# Side-chain swaps in a minibinder against a Bacteroidota four-helix bundle

A phenylalanine sits on the helical surface of a four-helix bundle protein from Bacteroidota, offering a binder a broad nonpolar ring among many charged side chains. This protein is the target of a 64-residue minibinder.

Target sequence: MNDFRFQQLKIWQESVEIMKPLYEFAERVSLQKYYKFAEQLRSAGLSISNNIAEGSGSASDKDFANFLNISRRSVFECANMMFIFEKFGFISSSEMEETNTKLLKLSAQISSFRRTLK

Starting binder sequence: ETVIEELVRRLVKRVRKKDPEKAEKYAERLERFFQSDDDGGDDDELDELLEEFLDFVEEFIREQ

The predicted pose of the binder on its target:
Amino acid sequence: MNDFRFQQLKIWQESVEIMKPLYEFAERVSLQKYYKFAEQLRSAGLSISNNIAEGSGSASDKDFANFLNISRRSVFECANMMFIFEKFGFISSSEMEETNTKLLKLSAQISSFRRTLK
Amino acid sequence: ETVIEELVRRLVKRVRKKDPEKAEKYAERLERFFQSDDDGGDDDELDELLEEFLDFVEEFIREQ
Repeated sequence: MNDFRFQQLKIWQESVEIMKPLYEFAERVSLQKYYKFAEQLRSAGLSISNNIAEGSGSASDKDFANFLNISRRSVFECANMMFIFEKFGFISSSEMEETNTKLLKLSAQISSFRRTLK
Repeated sequence: ETVIEELVRRLVKRVRKKDPEKAEKYAERLERFFQSDDDGGDDDELDELLEEFLDFVEEFIREQ
């Protein structure tokens, strides 16, 4: 039985789990008719896991590391939107802080994993 | 790094209300990294410290 390499990566597993609160917040603003905010958050959030998974199929560690850089940039895009959502009143300060704690931790985990690649 | 520094400051402030001793230890360690102008791309220690701090923060938030 062949498992995809990315399924065993903790950074991928965490990137999928973080989608749950991001998706909930996107739905919340979509119900308020802020469709562009919702679309941007869903896109940025999905990009985190997509780049980890796509990168894991790379022929070289250098290419994988480049995908991980893109994934980490998407983490910061999500984190920025959480500050924005808080400022606009779409989410509470507690919701922002809890989600951004997970996002920043994931960012550090991605960086640590990338450094193991040659 | 405005986003990372701003988030860290907010999280330290929140934790300081309940566990000021640990909050100050993390704040002091993290501040050294943020204020250093010679990190030389040598961020293993910062990433490890961030993971440690954020694990602590997650546990703190969960207990609230």

That phenylalanine, F83, forms a hydrophobic patch with target F76 and L104, which binder helix 1 covers while also reaching the acidic E86 and E97. Binder helix 3 runs along the target from E98, past T101 and K105, to R115. Throughout, residues numbered up to 64 are the binder's, and higher numbers are the target's.

Every binding verdict is a prediction drawn from a modeled structure, with nothing measured. A script chooses the swaps and applies them to the current lead, the best design at that point.

## 1. D44E

The swap D44E is predicted to be beneficial and is carried forward. In helix 3, the aspartate lies against target R115 and forms a salt bridge with it. Glutamate, one methylene longer, keeps the charge and the packing but loses the bridge, so the contacts do not explain the gain.

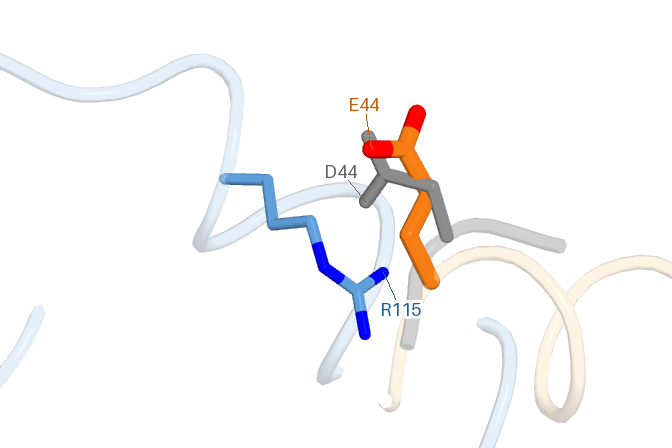
D44E beside target R115, with the old side chain in gray, the new one in orange and the target residue in blue. The close-ups each come from a single predicted structure, whose polar contacts are dashed; a bond that most other predictions lack is treated as absent in the text.

## 2. L50V

L50V is predicted to be strongly deleterious. The leucine in helix 3 only grazes target L104 and A108, yet the valine variant cannot be placed reliably on the target. Valine is shorter and less suited to helices, so it may undermine the binder's own structure.

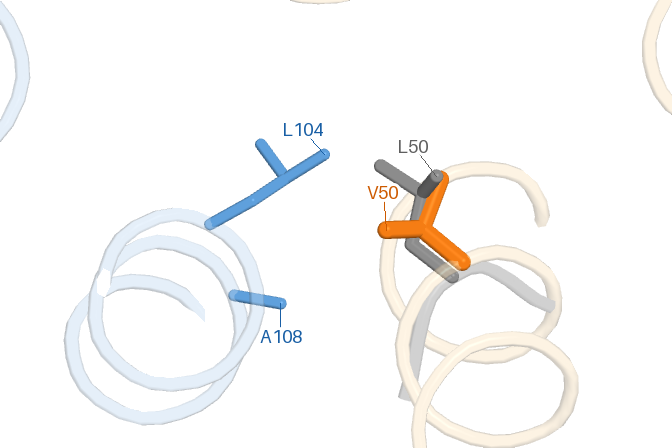
L50V with target L104 and A108.

## 3. I4L and D47E

Together, I4L and D47E are predicted to be highly deleterious. In the current lead, I4 of helix 1 rests on target F76 and L104, while D47 of helix 3 touches A108 and pairs with R115. The variant has no dependable binding mode. Both swaps preserve chemistry, suggesting that shape or reach matters at one position at least.

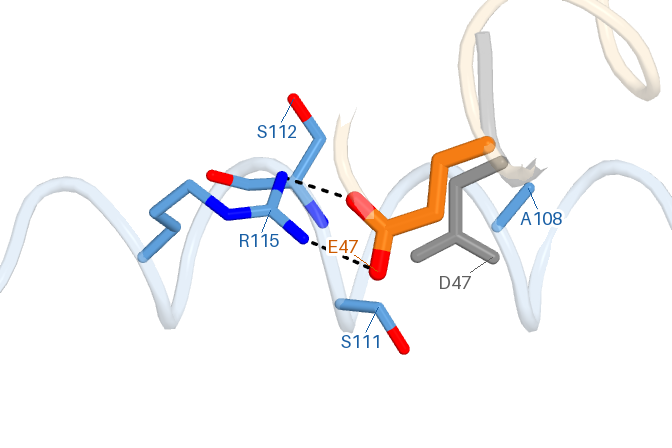
D47E with target A108, S111, S112 and R115.

## 4. L11Q and V57Y

The prediction for L11Q with V57Y is deleterious. Originally, L11 in helix 1 leans on target E97, and V57 in helix 3 on T101. The new residues exchange partners, Q11 hydrogen-bonding to T101 and Y57 to E97. Binder L7 gains contact with E97, but I61 leaves E98 and R10 approaches the like-charged target K87. The hydrogen bonds may not repay the lost nonpolar packing.

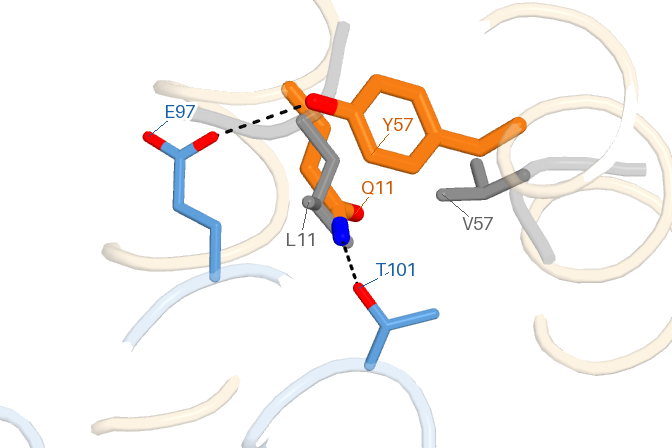
L11Q and V57Y with target E97 and T101.

## 5. D47R and L54V

Combining D47R and L54V is predicted to be severely deleterious, and no trustworthy complex emerges. Arginine puts a positive charge where D47 pairs with target R115. Valine shortens a helix 3 side chain that spans T101, L104 and K105. Repulsion, lost packing or both could be responsible.

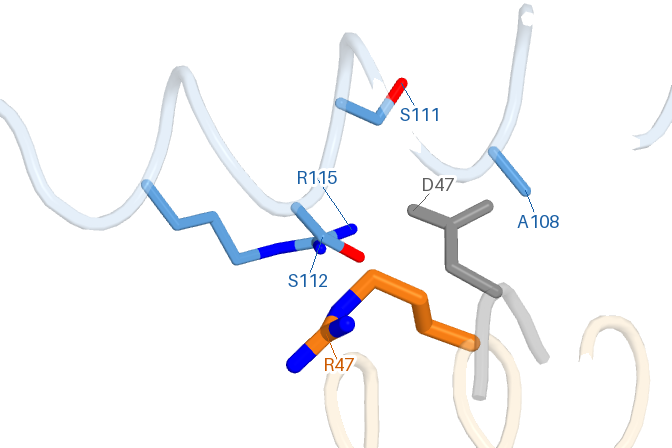
D47R, laid onto the earlier design's pose, with target A108, S111, S112 and R115.

## 6. V3L

V3L is predicted to be beneficial and joins D44E in the current lead. Near the start of helix 1, valine reaches only target F83, whereas leucine also meets A79 and N80. The longer nonpolar side chain probably helps by burying more of the surface beside the ring.

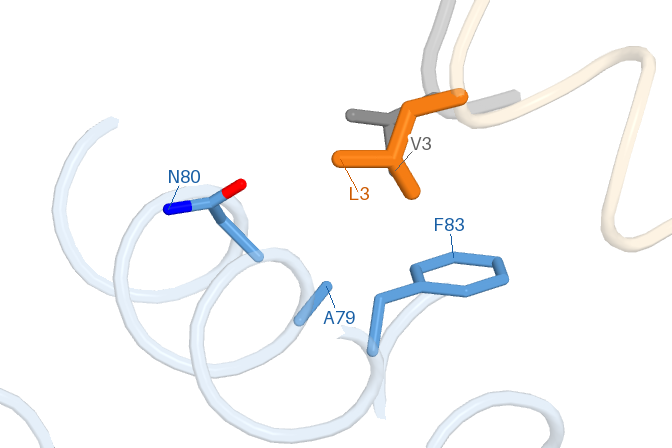
V3L with target A79, N80 and F83.

## 7. V57R

A strongly deleterious effect is predicted for V57R. Valine sits against target T101, whose methyl group suits a small nonpolar neighbor. With arginine, the binder's position becomes uncertain. A long, charged side chain apparently fits poorly here, despite the acidic E97 nearby.

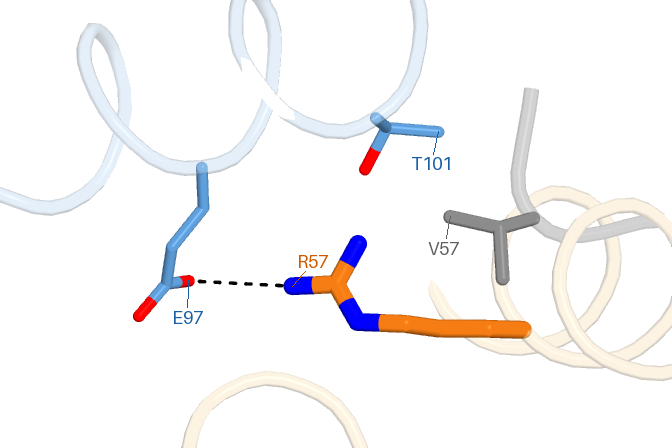
V57R with target E97 and T101.

## 8. V8I

V8I is predicted to be neutral and is not kept. The extra carbon in helix 1 turns a marginal contact with target L104 into real packing. Elsewhere, binder E51 gains a hydrogen bond to S112 and R10 loses touch with M96, so small changes may cancel.

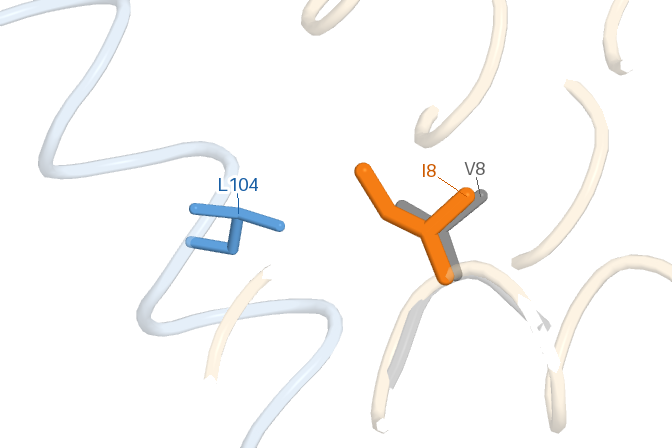
V8I with target L104.

## 9. R10Y

R10Y is predicted to be highly deleterious. From helix 1, arginine forms salt bridges with target E86 and E97, hydrogen-bonds to S93 and lies along M96. Tyrosine touches M96 and E97 and hydrogen-bonds to the latter, but carries no charge. Contacts shift elsewhere too, with binder E6, L11 and D47 losing packing. The missing salt bridges are the likeliest cause.

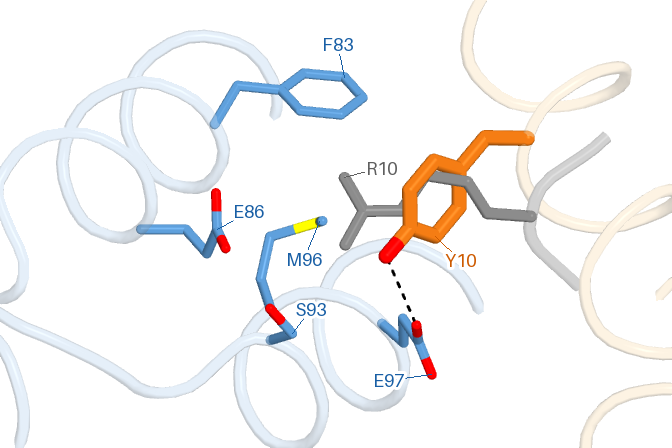
R10Y with target F83, E86, S93, M96 and E97.

## 10. L7F and E58F

As a pair, L7F and E58F are predicted to be severely deleterious. L7 in helix 1 nestles against target N100 and L104, while E58 in helix 3 touches T101 and bridges to K102 and K105. The variant finds no reliable placement. One ring may crowd the hydrophobic patch and the other removes a complementary charge, but their effects cannot be separated.

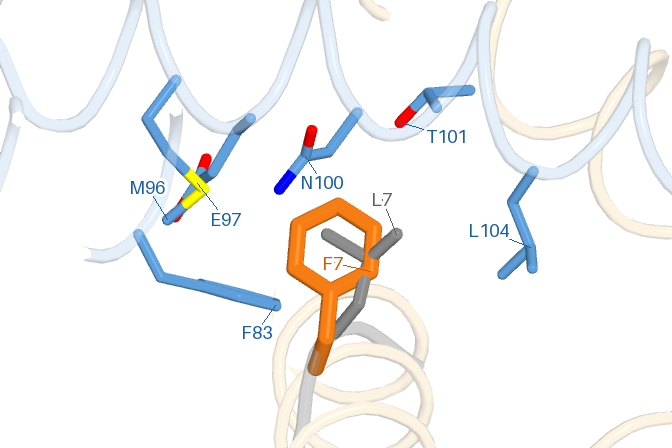
L7F with target F83, M96, E97, N100, T101 and L104.

## 11. R10L

For R10L, the prediction is strongly deleterious. Leucine settles on target F83 and gives up the arginine's links to E86, S93, M96 and E97. Aromatic and aliphatic replacements both fare badly, supporting the inference that this acidic region favors a positive partner.

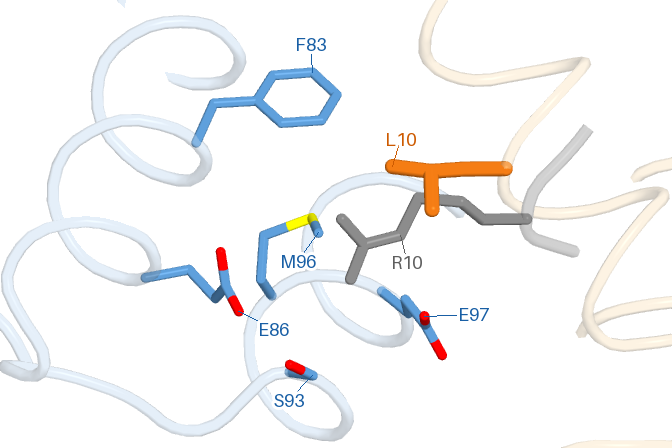
R10L with target F83, E86, S93, M96 and E97.

## 12. E51R and I61A

E51R with I61A, both in helix 3, is predicted to be highly deleterious. E51 contacts target A108 and Q109 and hydrogen-bonds to the Q109 backbone, whereas arginine retains only A108. Alanine loses the hold of I61 on E98, and binder V57 parts from T101. This end of the helix may loosen, though added positive charge near target K105 could also contribute.

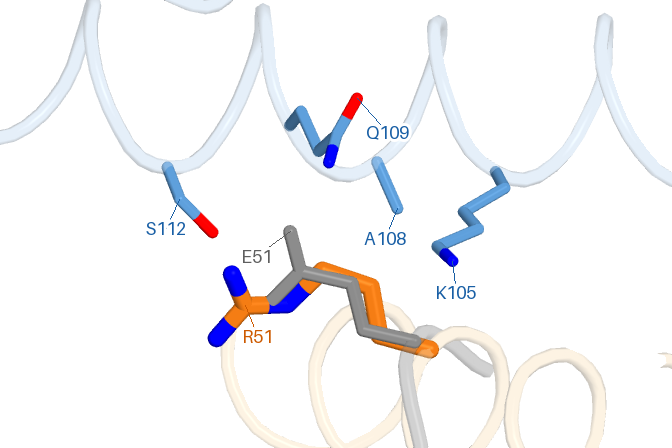
E51R with target K105, A108, Q109 and S112.

## 13. E58D

The swap E58D is predicted to be deleterious. Glutamate lies against target T101 and pairs with both K102 and K105, while aspartate keeps only the bridge to K102. Since the charge is unchanged, the shorter reach probably accounts for the cost.

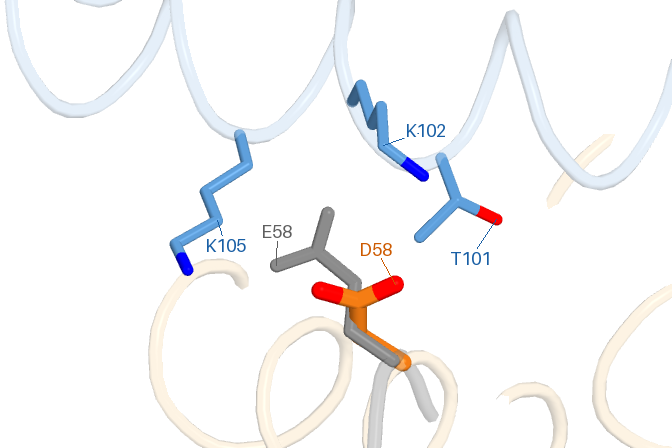
E58D with target T101, K102 and K105.

## 14. D43N and I61F

D43N and I61F are jointly predicted to be beneficial, and both enter the current lead. Loop residue 43 only skims target R115, before and after. At position 61, phenylalanine extends the contact with E98 to include E97 and T101. A ring covering the carbon portions of these polar residues is a plausible source of the gain, although neither swap is tested alone.

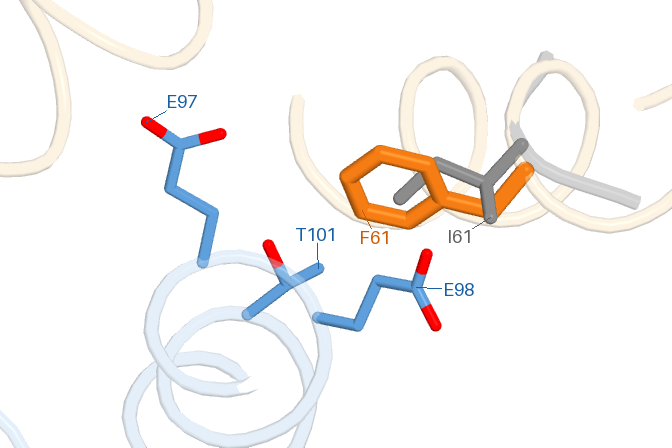
I61F with target E97, E98 and T101.

## 15. V57E

V57E is predicted to be severely deleterious. Replacing the valine that rests on target T101 leaves no credible bound arrangement. Arginine has the same effect, so the problem seems to be the loss of a compact nonpolar side chain, whichever charge replaces it.

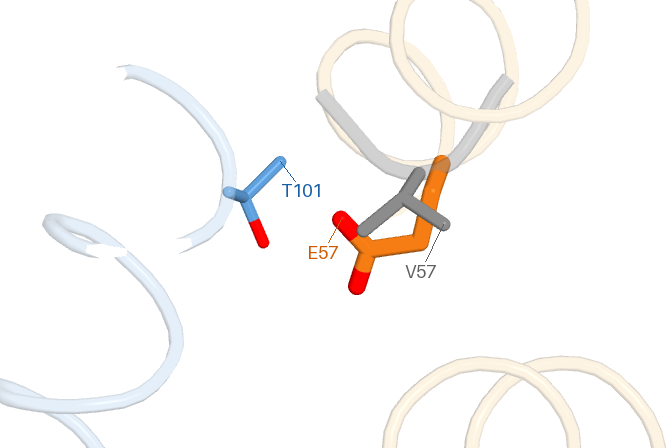
V57E with target T101.

## 16. L3I

A neutral effect is predicted for L3I, so leucine stays. Both isomers contact target N80 and F83, and the loss of binder R10's hydrogen bond to S93 has little apparent cost. Position 3 seems to accept either branching pattern once the side chain is larger than valine.

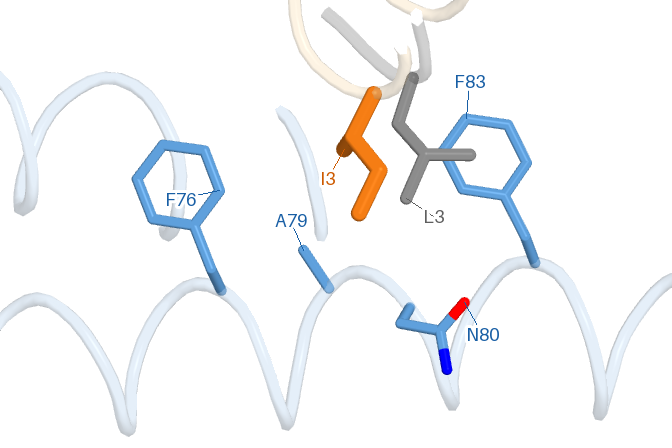
L3I with target F76, A79, N80 and F83.

## 17. L7I and E51V

The combination of L7I and E51V is predicted to be beneficial, and both are retained. I7 keeps target N100 and L104 and adds F83. V51 only brushes K105, A108 and Q109, giving up the glutamate's packing and its hydrogen bond to S112.

Elsewhere, binder L3 gains F76 and L11 gains T101, while L50 loses L104 and F61 loses T101. Closer seating of helix 1 may outweigh the losses along helix 3, but neither swap can be credited individually.

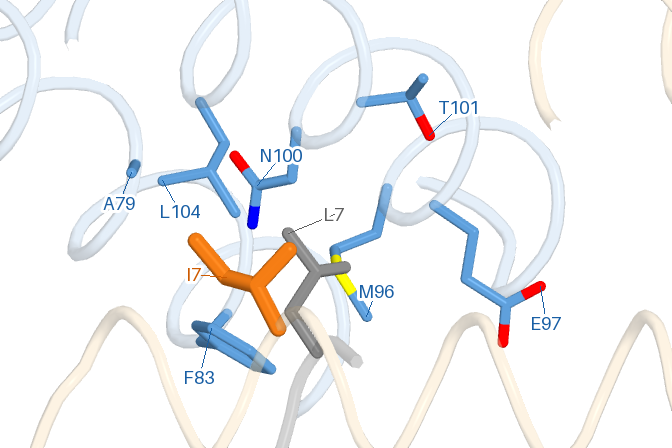
L7I with target A79, F83, M96, E97, N100, T101 and L104.

## 18. V57H

V57H is predicted to be strongly deleterious. Histidine scarcely meets target T101, the valine's packing partner. Binder L50 and E58 gain contacts with L104 and T101, respectively, but F61 comes away from E97 and E98. The polar ring probably fits poorly and disturbs its neighbor one helical turn along.

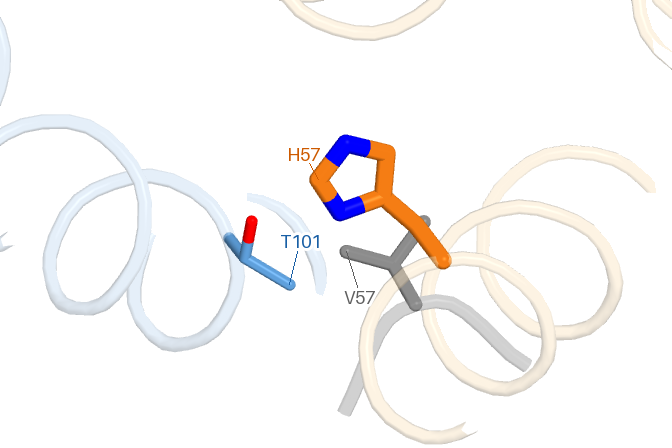
V57H with target T101.

## The final design and what the target favors

The best design is that of trial 17, which carries V3L, L7I, D43N, D44E, E51V and I61F. It is predicted to bind far better than the starting design, and its interface is modeled with confidence.

Final binder sequence: ETLIEEIVRRLVKRVRKKDPEKAEKYAERLERFFQSDDDGGDNEELDELLVEFLDFVEEFFREQ

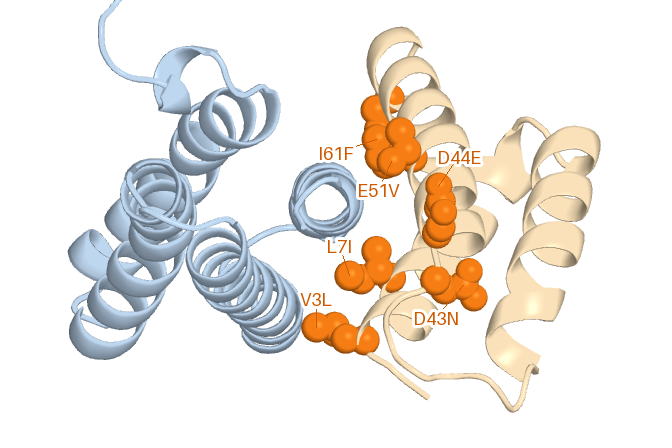
The whole final complex, with the target in pale blue, the binder in pale orange and side chains that differ from the start as orange spheres.

On helix 1, the predictions favor aliphatic side chains over target F76, F83 and L104: leucine or isoleucine at position 3, together with I4 and I7. Next to these, L11 covers E97 and T101, while R10 pairs with E86 and E97, assisted at E97 by the untested R14.

On helix 3, they favor L54 and a compact V57 against target T101, with a large nonpolar residue at 61 beside E97 and E98. Acidic residues meet the target's basic ones: D47, E44 and the loop's D42 surround R115, D55 pairs with K105, and position 58 needs glutamate's length to reach both K102 and K105.

The predictions argue most clearly against removing the charge at 10, placing charged or larger polar residues at 57, and shortening L50 or E58. They also suggest caution at positions 4, 47 and 54, and with a ring at 7, although that evidence comes only from paired swaps.